Client: The target is an avidin/streptavidin protein from Shewanella denitrificans: MAMAQELTAMSAWVNQDGSTLYINSINAQGELTGSYINRAAGFACQNSPYPVNGWVFGTAISFSTKWLNSVESCNSITSWSGFYINTGGQGKISTLWQLVVNGSSSPSQILKGQDVFSQTSA

The starting nanobody, numbered sequentially along its chain, is: QVQLVETGGGLVQAGGSLRLSCVASGGTRGNWLRGWFRQAPGKERDFVAGIDFIIGSTYYQDSVKGRFTISRDNAKNTVYLQMNSLKPEDTAVYYCKAILVDRDDWGKPEFVWGRGTLVTVSS

Consultant: All structures and changes in binding discussed here are predictions, not measurements.

Client: What does G35S do in the nanobody's CDR1?

Consultant: It makes a far poorer predicted binder. G35 only grazes the target's M10, and with serine there the model finds no reliable pose. Glycine may be needed because space is tight or because the backbone requires its flexibility.

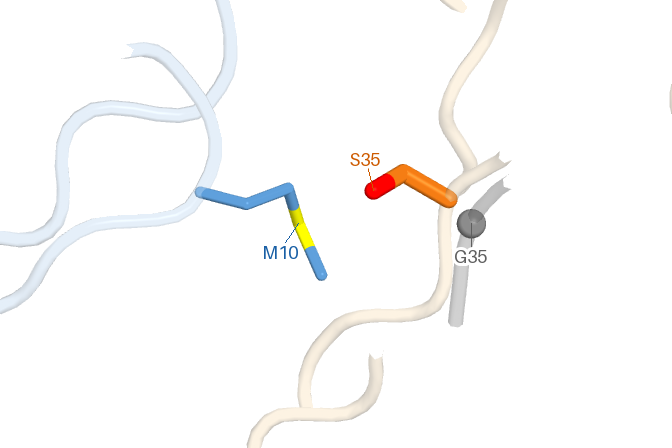
G35S is shown near M10, with the old side chain gray, the new one orange and target residues blue. Each close-up shows one of several predicted models, with close polar atoms joined by dashes; the discussion ignores those that don't recur across predictions.

Client: What about F111V, in CDR3?

Consultant: Predicted affinity increases. F111 rests against the target's A12 and S121, whereas valine meets A122. The binder also gains contacts from L33 to target M10, I99 to S11 and P109 to A12, while its Y59 loses target T33. The smaller side chain may let its neighbors settle closer. This variant becomes the parent sequence.

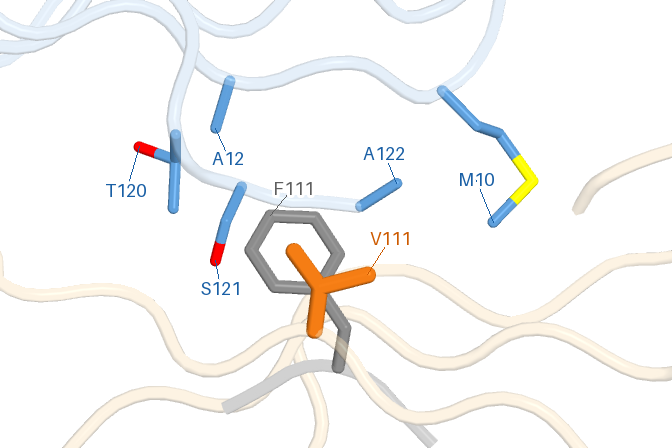
F111V is shown with target M10, A12, T120, S121 and A122.

Client: How does R34I+P109K fare?

Consultant: Predicted binding is much weaker, with no dependable pose. In CDR1, R34 just brushes target M10, but P109 in CDR3 nestles against target A12, V14, Y22 and T120. A flexible, charged lysine seems ill suited to that largely nonpolar patch, although either swap could be responsible.

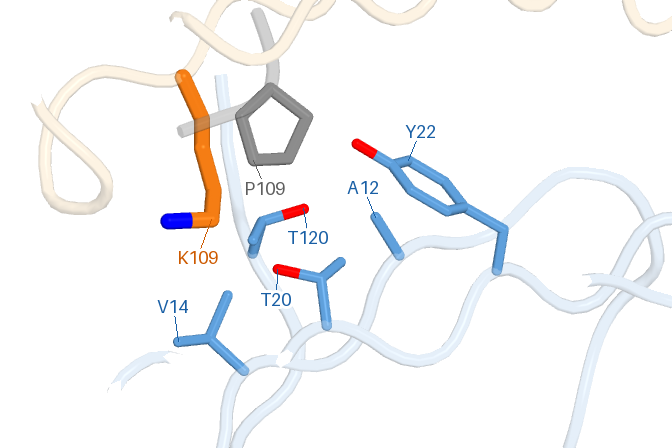
P109K is shown with target A12, V14, T20, Y22 and T120.

Client: And I99P+P109V, both in CDR3?

Consultant: The pair is predicted to be strongly deleterious. The parent's I99 lies against target M10, S11 and Y22, near the patch P109 covers, and the variant has no convincing placement. Removing one proline and adding another changes where the backbone is constrained, which could reshape the loop.

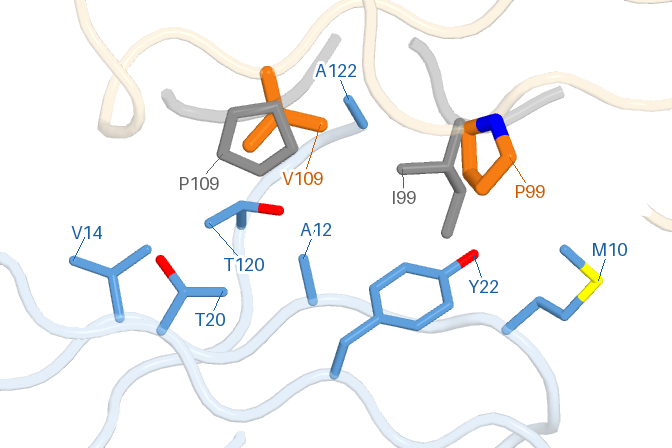
I99P+P109V is shown with target M10, A12, V14, T20, Y22, T120 and A122.

Client: What happens with L33Y in CDR1?

Consultant: Predicted affinity drops sharply. L33 fits against the target's M10 and N24, while the tyrosine variant cannot be positioned with confidence. A longer, rigid ring probably crowds a space that accommodates leucine.

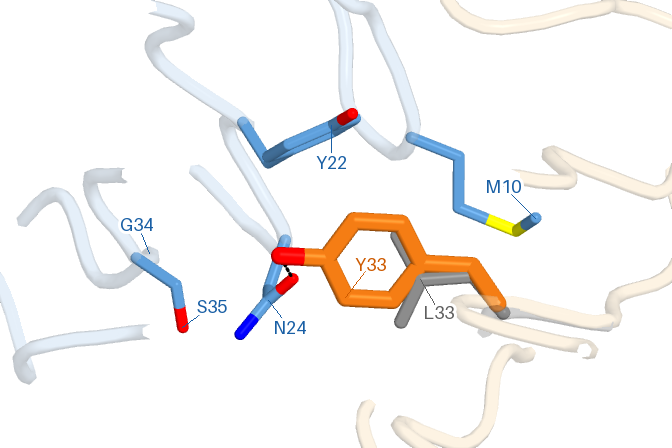
L33Y is shown with target M10, Y22, N24, G34 and S35.

Client: Does G107W+P109L change anything?

Consultant: This variant is predicted to bind far more weakly, and no clear pose emerges. G107 in CDR3 skims target V14, G18, T20 and R39, so tryptophan may have too little room. Leucine also replaces the well-seated P109, and the two effects cannot be separated.

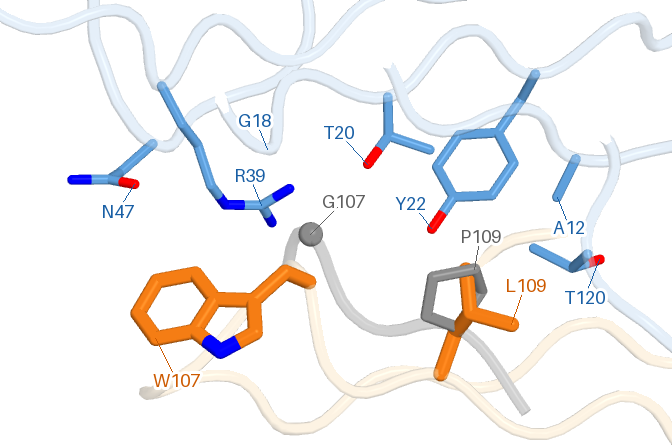
G107W+P109L is shown with target A12, G18, T20, Y22, R39, N47 and T120.

Client: What is the prediction for V111D?

Consultant: It is a much poorer predicted binder. V111 makes a nonpolar contact with target A122, and the aspartate version has no trustworthy pose. A charge there would plausibly give up water without finding a partner. The parent keeps valine.

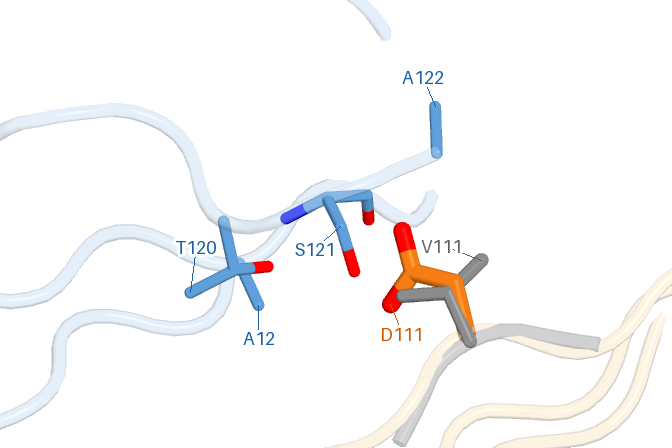
V111D is shown with target A12, T120, S121 and A122.

Client: And I99V by itself?

Consultant: Predicted binding is far weaker. Valine is just one carbon smaller, yet the pose in which I99 touches target M10, S11 and Y22 is no longer reliably found. Isoleucine's extra reach may matter, though the contacts alone do not explain so large an effect.

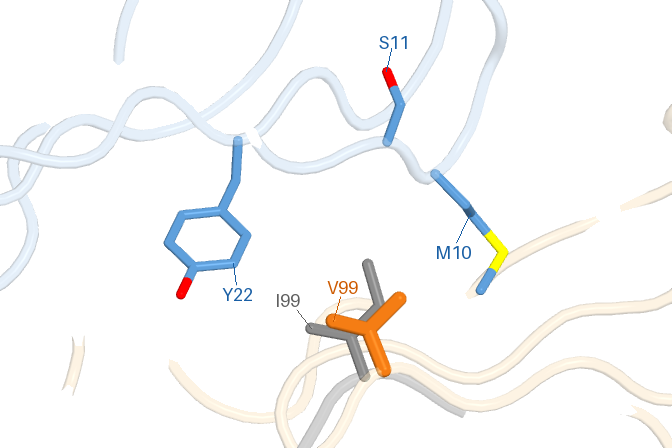
I99V is shown with target M10, S11 and Y22.

Client: What does G35K give?

Consultant: A large decrease in predicted affinity. Glycine's faint contact with target M10 gives way to an uncertain pose. If even serine is hard to accommodate, a long, charged side chain is unlikely to fit.

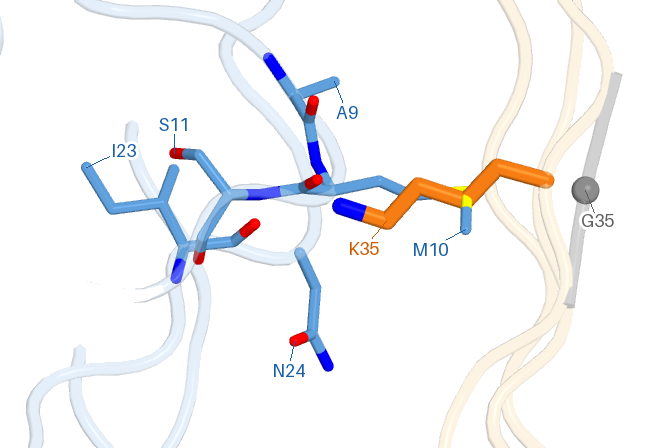
G35K, laid onto the parent's pose, is shown with target A9, M10, S11, I23 and N24.

Client: How about W32Y in CDR1?

Consultant: That variant is predicted to bind much more tightly. W32 leans on target Y22, I37 and P49. Tyrosine keeps Y22 but trades the others for the target's N24 and S35, both touching and hydrogen bonding to them. Binder V101 gains target Y22 and binder D105 gains N47, although binder D52 loses a hydrogen bond to N24. A slimmer ring with a hydroxyl tip appears to suit this spot, where an aromatic surface adjoins polar side chains. The parent sequence now carries W32Y+F111V.

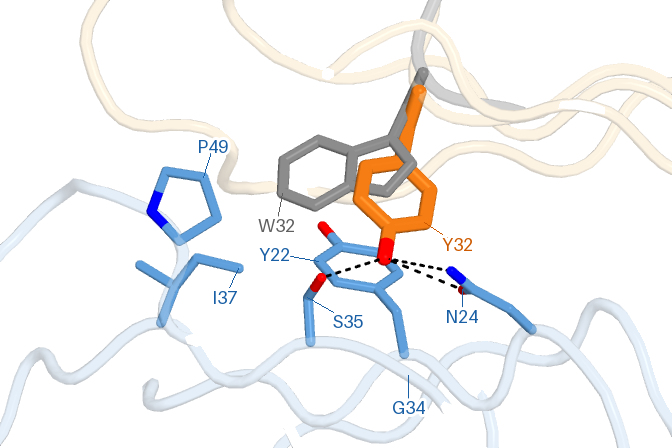
W32Y is shown with target Y22, N24, G34, S35, I37 and P49.

Client: What about Y59R, in CDR2?

Consultant: It is predicted to be highly deleterious. Y59 lies against target N24 and S25 and hydrogen bonds to N24, but arginine retains only S25. Binder Y32 also loses its close packing against target N24 and S35, and binder I54 leaves P49. New contacts from binder G107 to T20 and V111 to T120 apparently do not compensate.

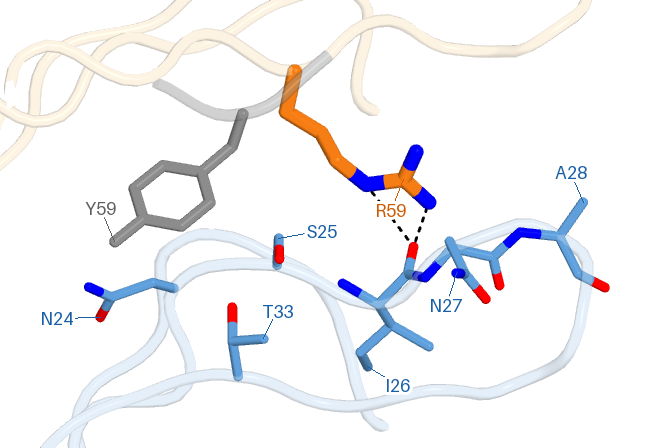
Y59R is shown with target N24, S25, I26, N27, A28 and T33.

Client: And D52N+Y59K, in the same loop?

Consultant: Predicted affinity falls steeply. Binder position 52 hardly touches target N24 as either aspartate or asparagine. Lysine at 59, like arginine, keeps S25 and loses N24, with the same losses at binder Y32 and I54. The resemblance suggests that removing the tyrosine is the main cost, though D52N may contribute.

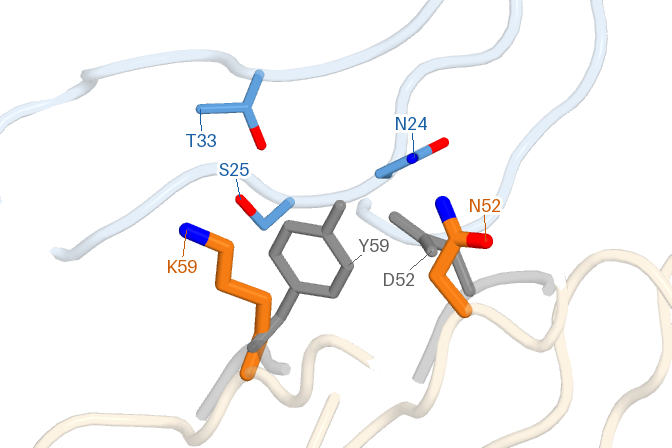
D52N+Y59K is shown with target N24, S25 and T33.

Client: Where does G35I land?

Consultant: It is a far poorer predicted binder, without a credible pose. A hydrophobic side chain might seem a good partner for target M10, which glycine scarcely reaches. But polar, charged and nonpolar replacements all fare badly, pointing to space or backbone geometry as the constraint.

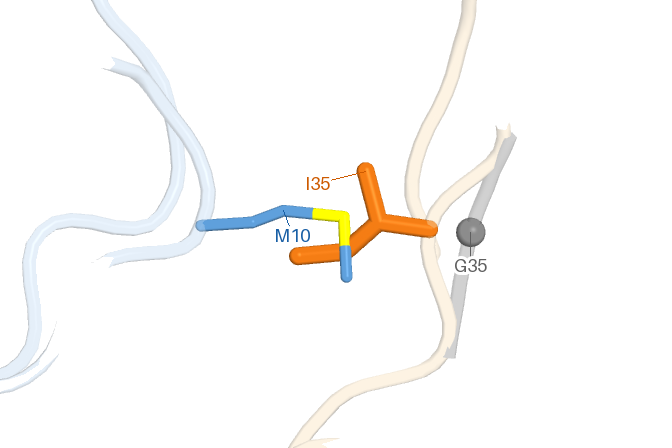
G35I, laid onto the parent's pose, is shown with target M10.

Client: What comes of Y32F+D105G?

Consultant: Predicted binding is much weaker. Phenylalanine stays on target Y22 but, lacking the hydroxyl, loses the hydrogen bonds to N24 and S35. In CDR3, glycine gives up D105's salt bridge to target R39 and its contact with N47. Binder W106 also shifts its backbone hydrogen bond from Y22 to R39. Both swaps remove polar interactions, so neither can be singled out.

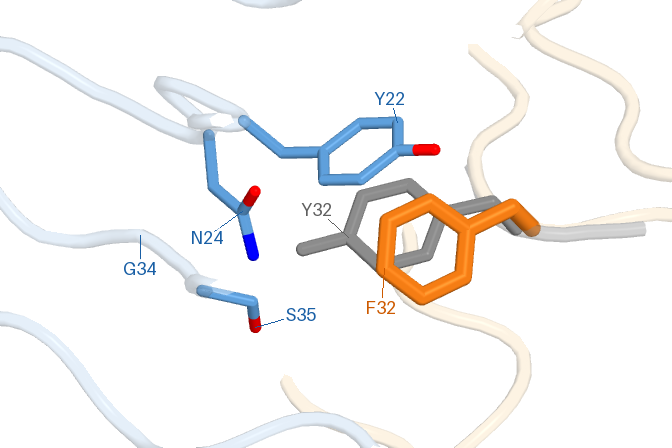
Y32F is shown with target Y22, N24, G34 and S35.

Client: How does I99G+P109I compare with the parent?

Consultant: It is predicted to bind far more weakly, and its placement is uncertain. Here I99 touches target M10, S11, A12 and Y22, and P109 covers A12, V14, T20, Y22 and T120. Glycine removes the first side chain entirely, while isoleucine lacks proline's backbone constraint, so both packing and loop shape may suffer.

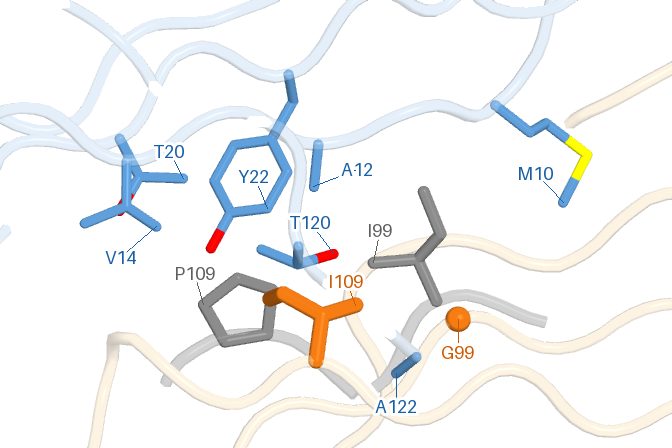
I99G+P109I is shown with target M10, A12, V14, T20, Y22, T120 and A122.

Client: What about I55D+G107S?

Consultant: The pair is predicted to be beneficial. Position 55 in CDR2 has no persistent target contact before or after. G107 only grazes target Y22, whereas serine sits against I37 and R39 and forms a backbone hydrogen bond to T20. Binder D52 regains its hydrogen bond to N24, and V111 adds T120 and S121, though Y32 packs less closely and I54 leaves P49. The contacts suggest a role for the small serine, but neither swap appears alone. Both join the parent sequence.

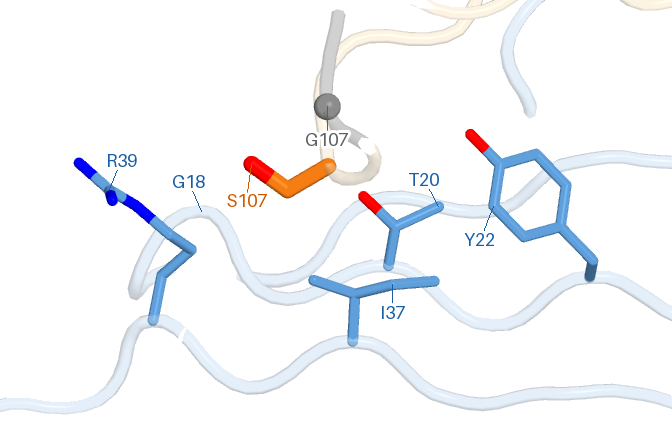
G107S is shown with target G18, T20, Y22, I37 and R39.

Client: And Y32R?

Consultant: It is predicted to be roughly neutral. Arginine keeps tyrosine's contact with target Y22 and its hydrogen bond to S35, but not the one to N24. Binder S107 loses T20 and I37, while binder I54, I99 and D105 gain target P49, A12 and N47, respectively. This suggests that position 32 need not be aromatic if it can lie along Y22 and reach a polar partner. The parent keeps tyrosine.

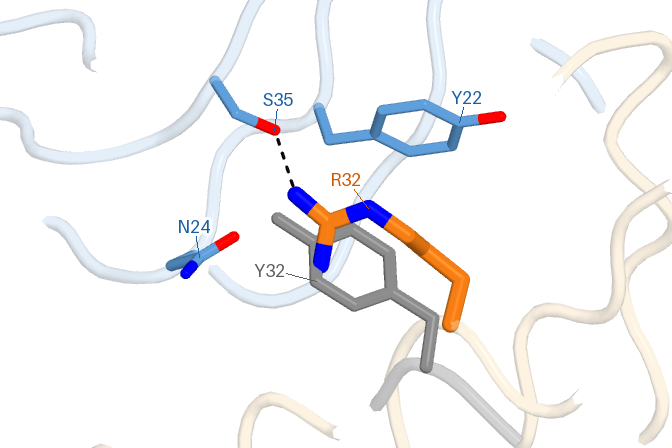
Y32R is shown with target Y22, N24 and S35.

Client: What does Y32F+G35I do?

Consultant: Predicted affinity decreases greatly, and no pose is dependable. The variant removes the hydroxyl that bonds to target N24 and S35 and adds bulk near M10. G35I is already strongly deleterious alone in an earlier parent, so this says little about phenylalanine.

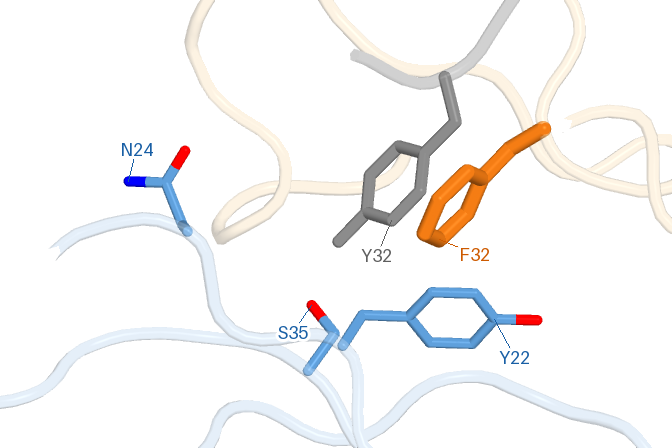
Y32F is shown with target Y22, N24 and S35.

Client: Which design is best overall?

Consultant: The one carrying W32Y+I55D+G107S+F111V. It is a far better predicted binder than the start, with a confidently modelled interface: QVQLVETGGGLVQAGGSLRLSCVASGGTRGNYLRGWFRQAPGKERDFVAGIDFIDGSTYYQDSVKGRFTISRDNAKNTVYLQMNSLKPEDTAVYYCKAILVDRDDWSKPEVVWGRGTLVTVSS

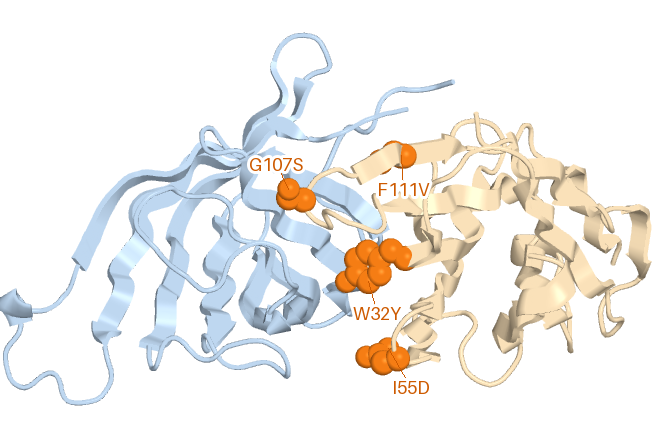
The final complex is shown with the target pale blue, the binder pale orange and the side chains that differ from the start as orange spheres.

Client: What does this target want from a binder?

Consultant: The predictions favor close, largely nonpolar packing around the target's M10 and Y22, supported by hydrogen bonds. Binder L33, I99 and framework F37 and F47 gather around M10, while K97 bonds to its backbone. Binder Y32, I99, W106 and P109 meet Y22, with W106 also bonding to it through its own backbone. Leucine at 33 and isoleucine at 99 are favored, and proline at 109 looks worth keeping, although it is only ever replaced alongside another swap.

Target N24 and S35 favor polar partners: tyrosine at binder 59, and tyrosine or arginine at 32. A compact nonpolar valine suits binder 111 beside target T120 to A122. Serine fits at 107 near target T20, I37 and R39, with its predicted benefit seen only together with I55D.

The predictions argue against replacing binder G35, putting a bulky ring at 33, shortening I99, placing aspartate at 111, or exchanging Y59 for a long, positively charged side chain.